The target is a biotin transport system ATP-binding protein from Actinomycetota.

Target sequence: MLHETSLHLTERSTALVGPNGSGKSTLARLVNGLVTATTGRVLVDGLDVAREGAEVRRRVGFVFTDPAAQLVMPTAVEDVALSLRRRHRDRAQRRAAAEAVLAAHGLAGLGDRSVHSLSGGQRQLLALAGVLATDPSVLVADEPTTLLDLGNARRVGDLLLGLPQQLVLVTHDLDLAARCERALLVDAGRVVADGAAPDVVAHYRATA

Starting binder sequence: PKLWLMYLLYLGDYIFDGDPEAREFYKAIIREAAKRYVAEMRRQGYSEAEVEQFKRDFENVLKEIDKL

Folding the sequences together gives this model.
């Protein structure tokens, strides 16, 4: 449930924080049309999400909490190759590109592995690799580290914050949230704080 | 289950951009993926009613892909 809200997100990174059920994931999912606004409109790069859905989907990548929600193919290399089909029409070139993507994301040599044999951290890196292979301009990440151990959570967090893409990050990891430029505290369907991420996180910690 | 189905639609729209041969290839791929997804839903304890609803929603995704 999300009440009427008006926002302009221009920072390189914006964290959405708040208690479970607050509406923060709903707000993030409005960005690429995963959820339809009942009133008002959502614009990405000036494009109305409701009217220009296909073009918005080409610009906005989405990373889900559970990588099983965005892994389609049986092996790692096949899954990345699916995201590269448009840019690499030749099968051999596409496989070589997919192996390079895997290597760049710490998955070198794992291309022929079953997705189910990968660790949770490896599956999350694979899902991220697949989304980034589509070359989005905006990345929306919904709790991308929640199912990960500490080391993998740090690795994924560092990767996300180092990306050239604009990042919208939903997270309960307040240390990660504080590393963003801006944060929004979402509570009971409303944005109740909006500002520099360290300040909003400090406010949330003090009032939680 | 709904997020996976929505992802399939968005991935199809992004990858194939209206190419009919790529569309049919993609539909064949995701039909096989859906079978694996149903097996996993059952392992995770989803009811048969929930599995049948997923199958219906998946058929709707295939219809939406035909419109791309």
């Amino acid at each position: 449930m999300l009440h009427e809200t008006s926002l302009h997100l221009t920072e390189r990174s914006t964290a959405l924080v708040g208690p479970n059920g607050s509406g923060k994931s709903t707000l993030a999912r409005l960005v690429n049309g995963l959820v339809t606004a009942t009133t008002g409109r959502v614009l990405v790069d000036g494009l109305d999400v409701a009217r220009e859905g296909a073009e918005v989907r080409r610009r906005v990548g989405f990373v889900f909490t559970d990588p099983a929600a965005q892994l389609v193919m049986p092996t790692a290399v096949e899954d990345v190759a699916l995201s590269l089909r448009r840019r690499h029409r030749d099968r051999a070139q596409r496989r070589a590109a997919a192996e390079a993507v895997l290597a760049a994301h710490g998955l070198a040599g794992l291309g022929d592995r079953s997705v189910h044999s990968l660790s949770g951290g490896q599956r999350q890196l694979l899902a991220l690799a697949g989304v980034l292979a589509t070359d989005p301009s905006v990345l929306v990440a919904d709790e991308p580290t929640t199912l990960l151990d500490l080391g993998n959570a740090r690795r994924v967090g560092d990767l996300l914050l180092g990306l050239p893409q604009q990042l919208v990050l939903v997270t309960h990891d307040l240390d990660l949230a504080a590393r963003c430029e801006r944060a929004l505290l979402v509570d009971a369907g409303r944005v109740v704080a909006d500002g520099a991420a360290p300040d909003v996180v400090a406010h949330y910690r003090a009032t939680a | 289950p709904k997020l996976w189905l929505m992802y399939l639609l968005y991935l199809g729209d992004y990858i194939f951009d209206g190419d009919p041969e790529a569309r049919e290839f993609y539909k064949a791929i995701i039909r096989e993926a859906a079978k694996r997804y149903v097996a996993e839903m059952r392992r995770q304890g989803y009811s048969e009613a929930e599995v049948e609803q997923f199958k219906r929603d998946f058929e709707n995704v295939l219809k939406e892909i035909d419109k791309l």

Every structure here, and every gain, loss or tie in binding, is computed rather than measured.

The first variant changes the binder's tyrosine 10 to alanine and isoleucine 29 to phenylalanine. The original residues rest against the target's Arg57 and Met73, respectively. Were the binder to take on both changes, the predicted result would be a large loss of binding. The variant cannot be placed reliably on the target, so no contacts explain the loss.

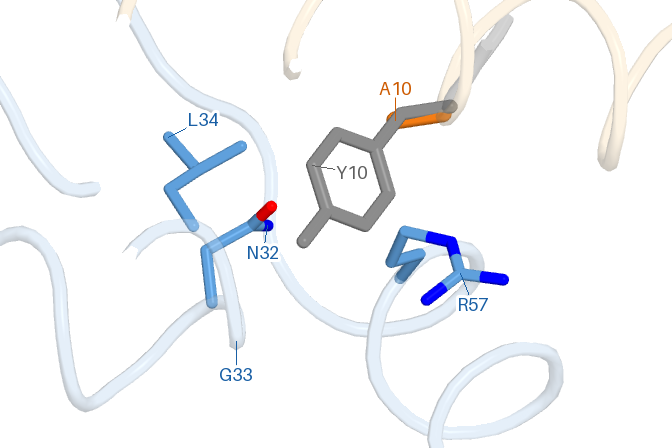
Tyrosine 10 to alanine near target Leu34 and Arg57, with the old side chain gray, the new one orange and target residues blue. Dashes in these pictures mark polar contacts in a single prediction; some don't hold up in repeat predictions, and the text doesn't count them.

Again from the start, tyrosine 37, which has no stable target contact, changes to lysine. If the binder takes this on, its engagement is expected to improve. Lys37 donates a hydrogen bond to the backbone of the target's Ala68, probably putting an idle position to use. The change is kept.

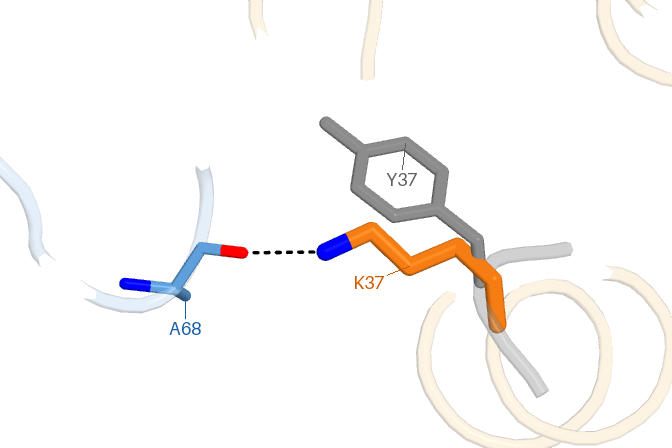
Tyrosine 37 to lysine beside target Ala68.

Next come leucine 3 to glutamate and tyrosine 10 to methionine, replacing residues that touch the target's Phe64 and Arg57, respectively. This mutant is predicted to bind more avidly than the best design so far. Glu3 retains the contact with target Phe64 and adds a salt bridge to Arg29, while Met10 settles against the target's Leu34, Phe62 and Phe64. Either charge pairing or a flexible nonpolar chain on a hydrophobic patch could be responsible, and both changes carry forward.

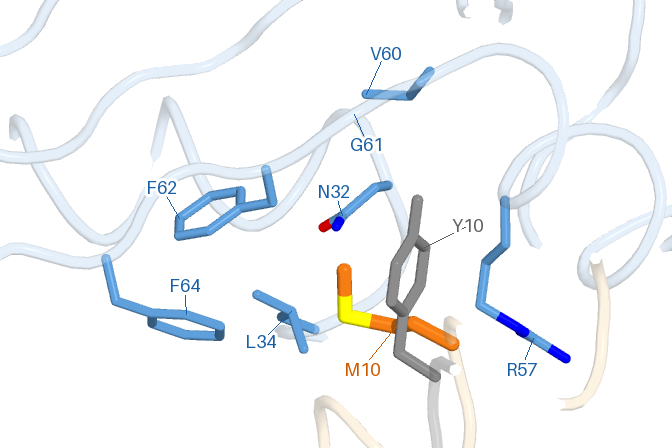
Tyrosine 10 to methionine among target Leu34, Arg57, Phe62 and Phe64.

Phenylalanine 25, lying against the target's Arg85, now changes to glutamate. The computed result is an improvement in binding. Glu25 stays against that arginine and forms a salt bridge with it, suggesting that an opposite charge suits this spot better than a ring. The glutamate stays.

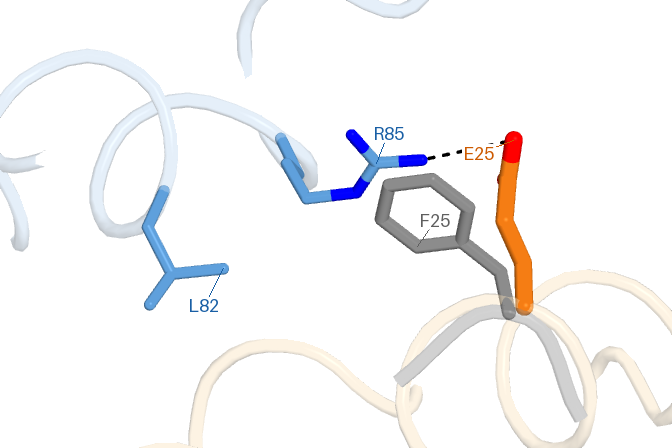
Phenylalanine 25 to glutamate near target Leu82 and Arg85.

Phenylalanine 16 to valine is paired with aspartate 17 to glutamine. Phe16 has no lasting target contact, and Asp17 only grazes the target's Arg86. With these changes, modelled engagement is enhanced. The backbone of Val16 hydrogen-bonds to that arginine, while the binder's Tyr14 loses its equivalent bond. Gln17 lies against target Arg58 and Arg86 and hydrogen-bonds to the latter. Its longer reach may help, though neither change is tested alone. Both are kept.

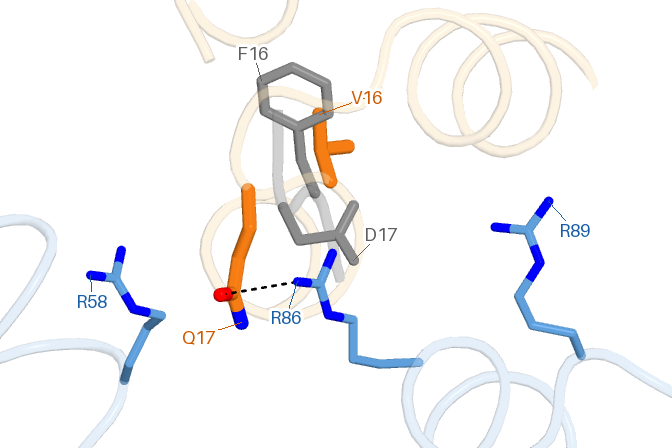
Phenylalanine 16 to valine and aspartate 17 to glutamine near target Arg58 and Arg86.

Another variant changes glutamate 3 to aspartate and isoleucine 29 to phenylalanine. Glu3 meets the target's Arg29 and Phe64, and Ile29 its Met73, Leu82 and Arg85. The mutant is expected to bind less avidly than the best design so far and is dropped. Both positions keep their partners, but binder Tyr26 leaves target Leu82, while binder Arg36 gains a hydrogen bond. The bulkier ring may disturb nearby packing, or the shorter acid may fit less well.

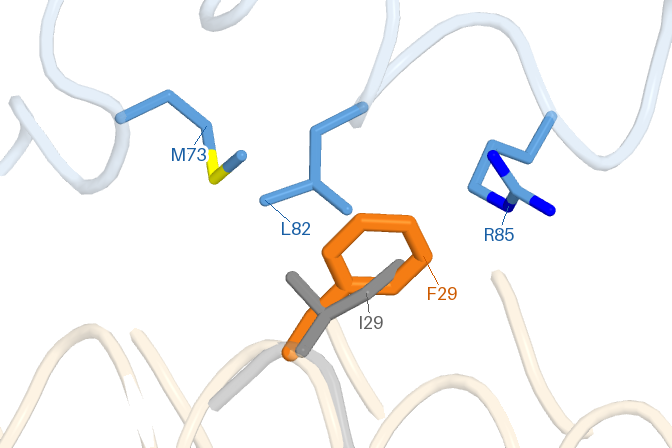
Isoleucine 29 to phenylalanine among target Met73, Leu82 and Arg85.

Isoleucine 15 to tyrosine and tyrosine 26 to glutamate replace residues that both touch the target's Leu82. Were the binder to adopt them, predicted binding would fall, so neither is retained. Tyr15 lies against target Arg85 and Arg86, and Glu26 pairs with Arg85 as the binder's Glu25 loses that salt bridge. Binder positions 11, 15 and 26 all lose contact with target Leu82, which suggests that useful hydrophobic packing has been traded away.

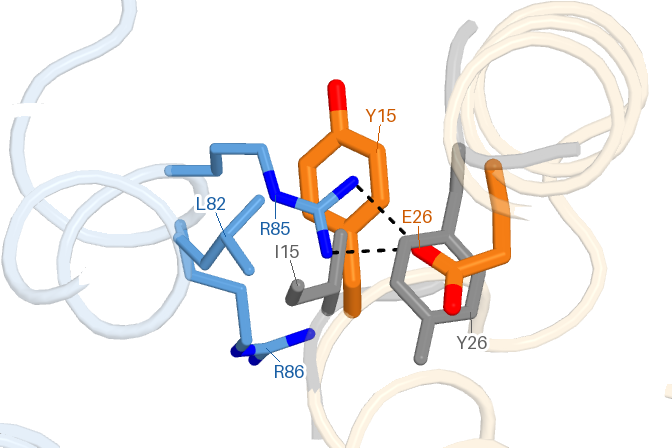
Isoleucine 15 to tyrosine and tyrosine 26 to glutamate near target Leu82, Arg85 and Arg86.

Leucine 11 to arginine comes with aspartate 13 to threonine. Leu11 touches the target's Leu82, and Asp13 forms a salt bridge with its Arg57. If the binder takes on both, predicted engagement is severely impaired, and they are discarded. Arg11 gains a salt bridge to target Asp79 and a hydrogen bond to Ser83. However, binder positions 13 and 19 lose their salt bridges, and Tyr26 and Ile29 lose packing. The new polar contacts may not repay these losses and the cost of drawing a charge out of water.

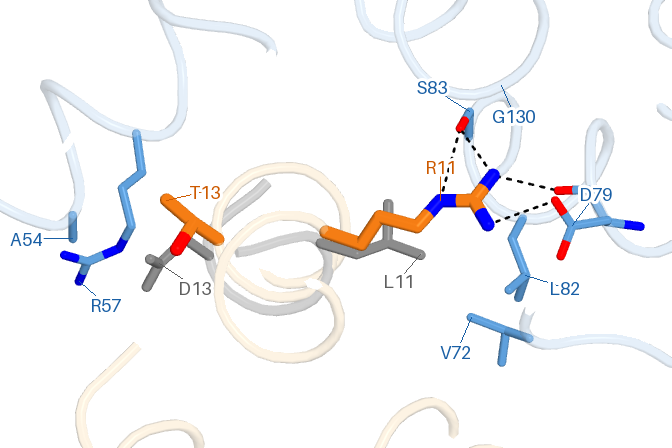
Leucine 11 to arginine and aspartate 13 to threonine near target Arg57, Asp79, Leu82 and Ser83.

Glutamate 25, paired with the target's Arg85, changes to glutamine. This mutant is predicted to bind much as the best design so far does, so Glu25 remains. Gln25 hydrogen-bonds to the same arginine. The earlier gain over phenylalanine may therefore reflect a polar partnership more than charge itself.

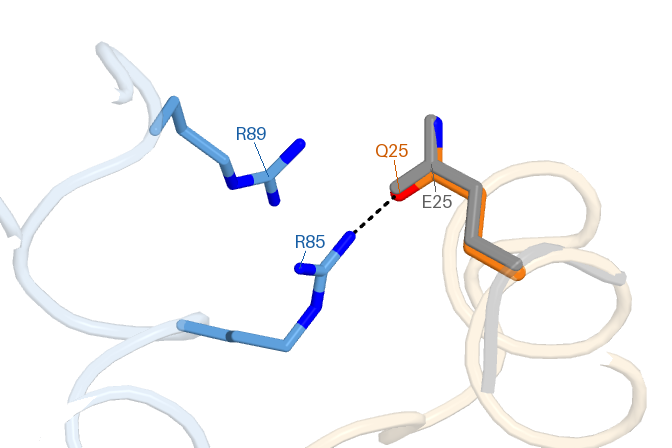
Glutamate 25 to glutamine near target Arg85 and Arg89.

The next changes are methionine 10 to tryptophan and tyrosine 14 to asparagine. Met10 covers the target's Leu34, Phe62 and Phe64, and Tyr14 touches its Arg86 and Thr134. Together the changes would leave computed binding about level, and they are not kept. Trp10 finds different partners, hydrogen-bonding to the target backbone at Arg57 and Val60 and reaching Val131, while Asn14 touches target Arg58 and Thr134. New contacts may offset those surrendered.

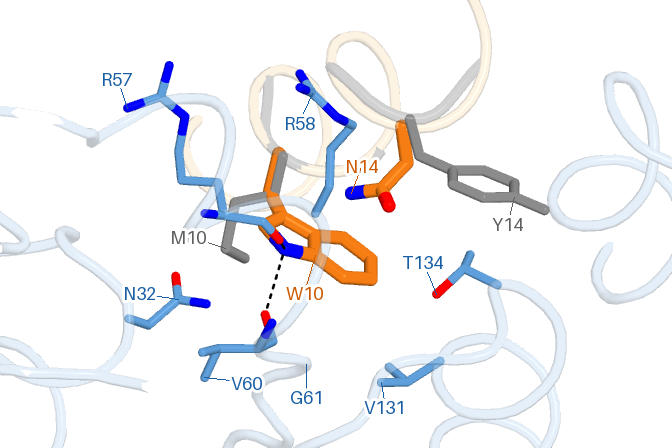
Methionine 10 to tryptophan and tyrosine 14 to asparagine near target Arg57, Arg58, Val60 and Thr134.

Tyrosine 7 to aspartate accompanies leucine 11 to glutamate. Tyr7 lies against the target's Gln70 and Val72, and Leu11 against its Leu82. With both acids, engagement is expected to drop sharply, and the pair is rejected. Asp7 keeps only target Gln70, while Glu11 exchanges target Leu82 for a hydrogen bond to Ser83. Charges of both signs at position 11 now accompany large losses, hinting at a nonpolar preference, though each comes with another change.

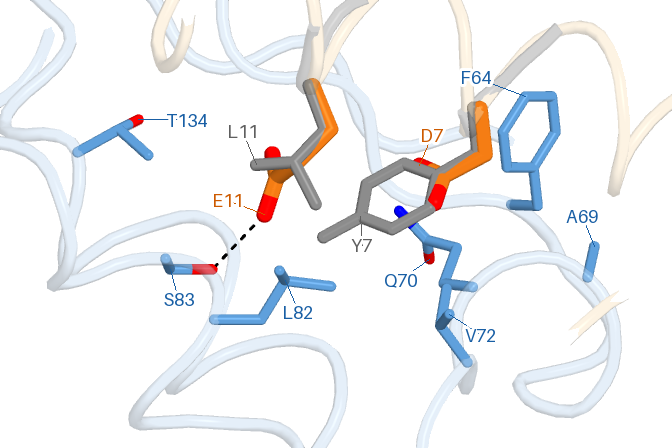
Tyrosine 7 to aspartate and leucine 11 to glutamate near target Gln70, Val72, Leu82 and Ser83.

Tyrosine 7 to threonine alone again removes the ring from the target's Gln70 and Val72. The mutant is predicted to match the best design so far, which stands. Thr7 still touches target Gln70 and hydrogen-bonds to the backbone of Ala69, perhaps compensating for its smaller surface.

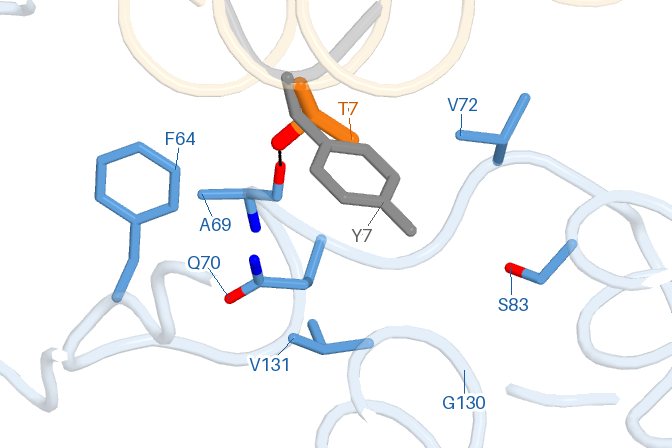
Tyrosine 7 to threonine near target Ala69, Gln70 and Val72.

Tyrosine 7 to phenylalanine and leucine 8 to valine alter neighbors that both touch the target's Val72. Were the binder to accept them, predicted binding would hardly move, and neither carries forward. Phe7 contacts target Phe64, Gln70 and Val72, whereas the shorter Val8 scarcely reaches that valine. The tyrosine hydroxyl appears dispensable.

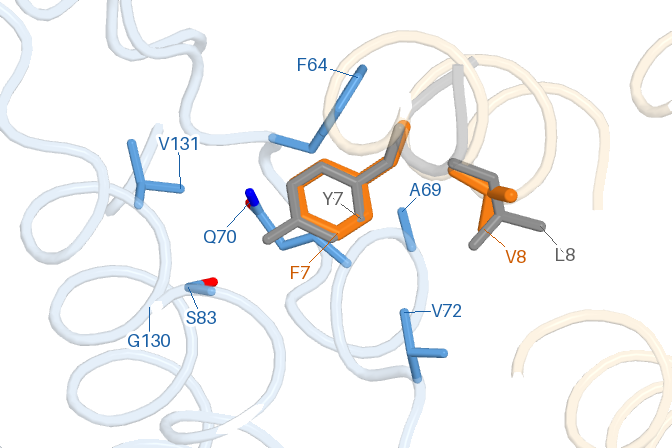
Tyrosine 7 to phenylalanine and leucine 8 to valine near target Phe64, Gln70 and Val72.

Glutamate 21, which only brushes the target's Arg89, changes to glutamine. Modelled engagement is preserved, and Glu21 stays. Gln21 makes the same glancing contact, so charge here probably contributes little.

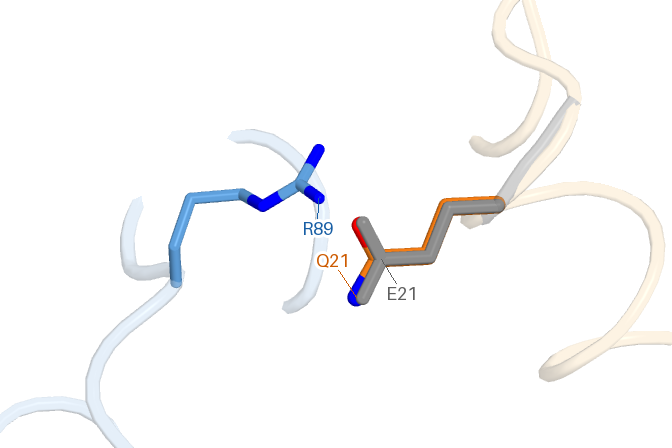
Glutamate 21 to glutamine beside target Arg89.

Glutamate 40 to serine shortens a residue in marginal contact with the target's His116. The mutant is expected to bind about as well as the best design so far and is not adopted. Ser40 has no consistent target partner, but there was apparently little to lose.

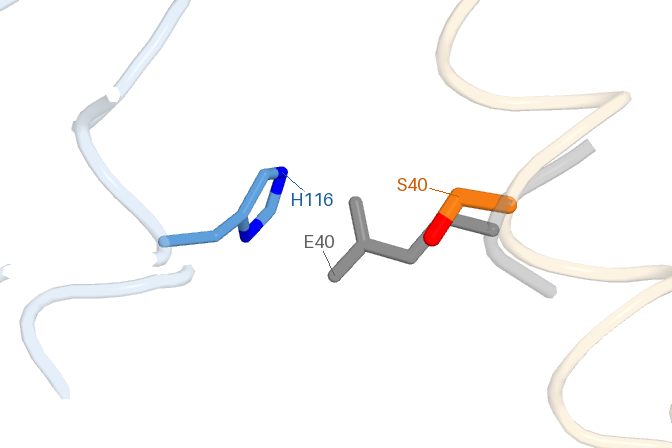
Glutamate 40 to serine beside target His116.

Tryptophan 4 to leucine is combined with arginine 36 to tryptophan. Trp4 touches the target's Ala69 and hydrogen-bonds to its Leu71 backbone, while Arg36 rests on target Pro74. The predicted result is a loss of binding, so both are set aside. Leu4 touches target Ala69, with a hydrogen bond between their backbones, and Trp36 covers target Met73 and Pro74. Leucine lacks tryptophan's ring NH to bond with target Leu71, a plausible cost, although Trp36 may also contribute.

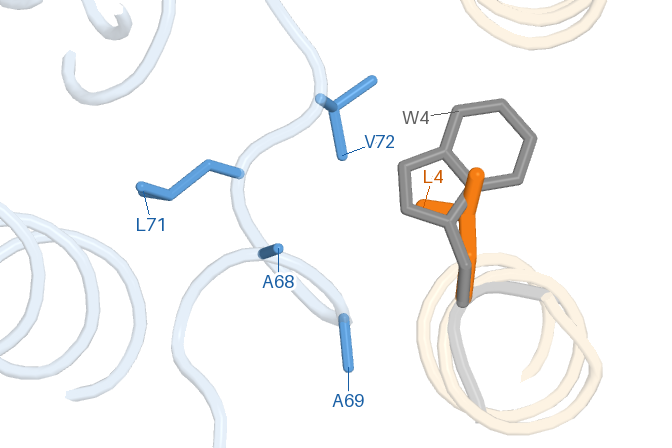
Tryptophan 4 to leucine near target Ala69 and Leu71.

Glutamine 17, which touches the target's Arg58 and hydrogen-bonds to its Arg86, changes to glutamate. If the binder takes this on, engagement is expected to hold steady, so Gln17 remains. Glu17 forms a salt bridge with target Arg86 but leaves Arg58. As at position 25, amide and acid seem to serve similarly.

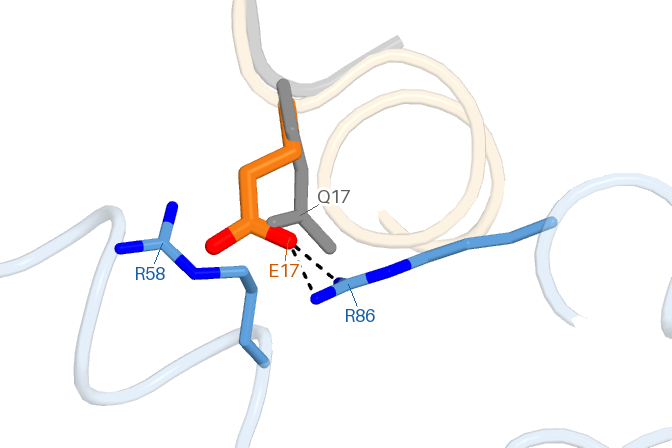
Glutamine 17 to glutamate near target Arg58 and Arg86.

Alanine 33, only just in reach of the target's Val72, changes to leucine. This mutant is predicted to bind less avidly than the best design so far and is not kept. Leu33 contacts target Val72 and Met73, but binder Trp4 loses its hydrogen bond, and binder Ile29 and Arg36 part from target Met73 and Pro74. The added bulk probably displaces its neighbors.

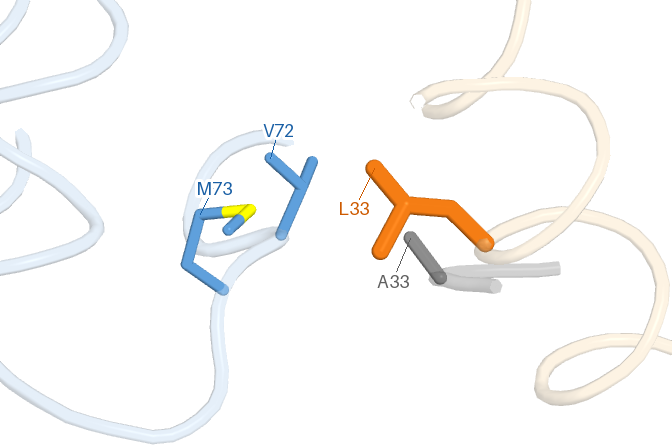
Alanine 33 to leucine near target Val72 and Met73.

The best design overall carries Glu3, Met10, Val16, Gln17, Glu25 and Lys37, and is predicted to bind far better than the start. Its interface is modelled with confidence, although the Lys37 hydrogen bond is no longer among its steady contacts.

Final binder sequence: PKEWLMYLLMLGDYIVQGDPEAREEYKAIIREAAKRKVAEMRRQGYSEAEVEQFKRDFENVLKEIDKL

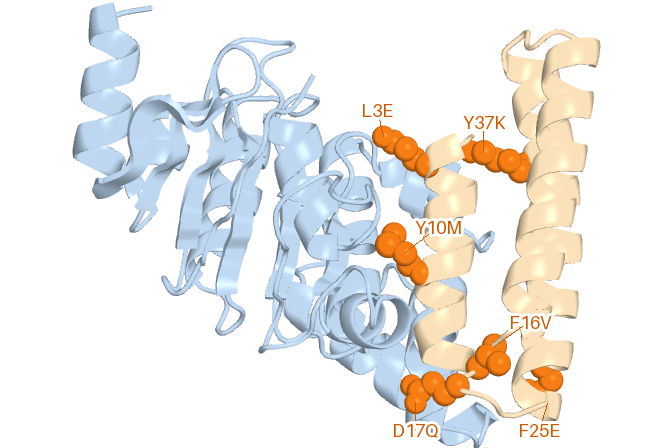
The final complex, with the target pale blue, the binder pale orange and side chains that differ from the start as orange spheres.

Against this target, the predictions favor hydrophobic packing bordered by polar partners for its arginines. On the binder's first helix, that means Trp4 bonding to the target backbone, methionine or possibly tryptophan at position 10, and nonpolar Leu11 and Ile15 against target Leu82, joined by Tyr26 and Ile29 from the second helix. Around them, binder Glu3, Asp13 and Asp19 pair with target Arg29, Arg57 and Arg89, while either glutamate or glutamine at binder positions 17 and 25 suits target Arg86 and Arg85. Lysine is favored over tyrosine at binder position 37, position 7 accepts threonine or phenylalanine, and positions 21 and 40 seem to matter little.

The predictions argue against extra bulk at binder position 33. Less certainly, because the changes come in pairs, they also disfavor charge at 11 or 26, phenylalanine at 29, alanine at 10 and the loss of Trp4.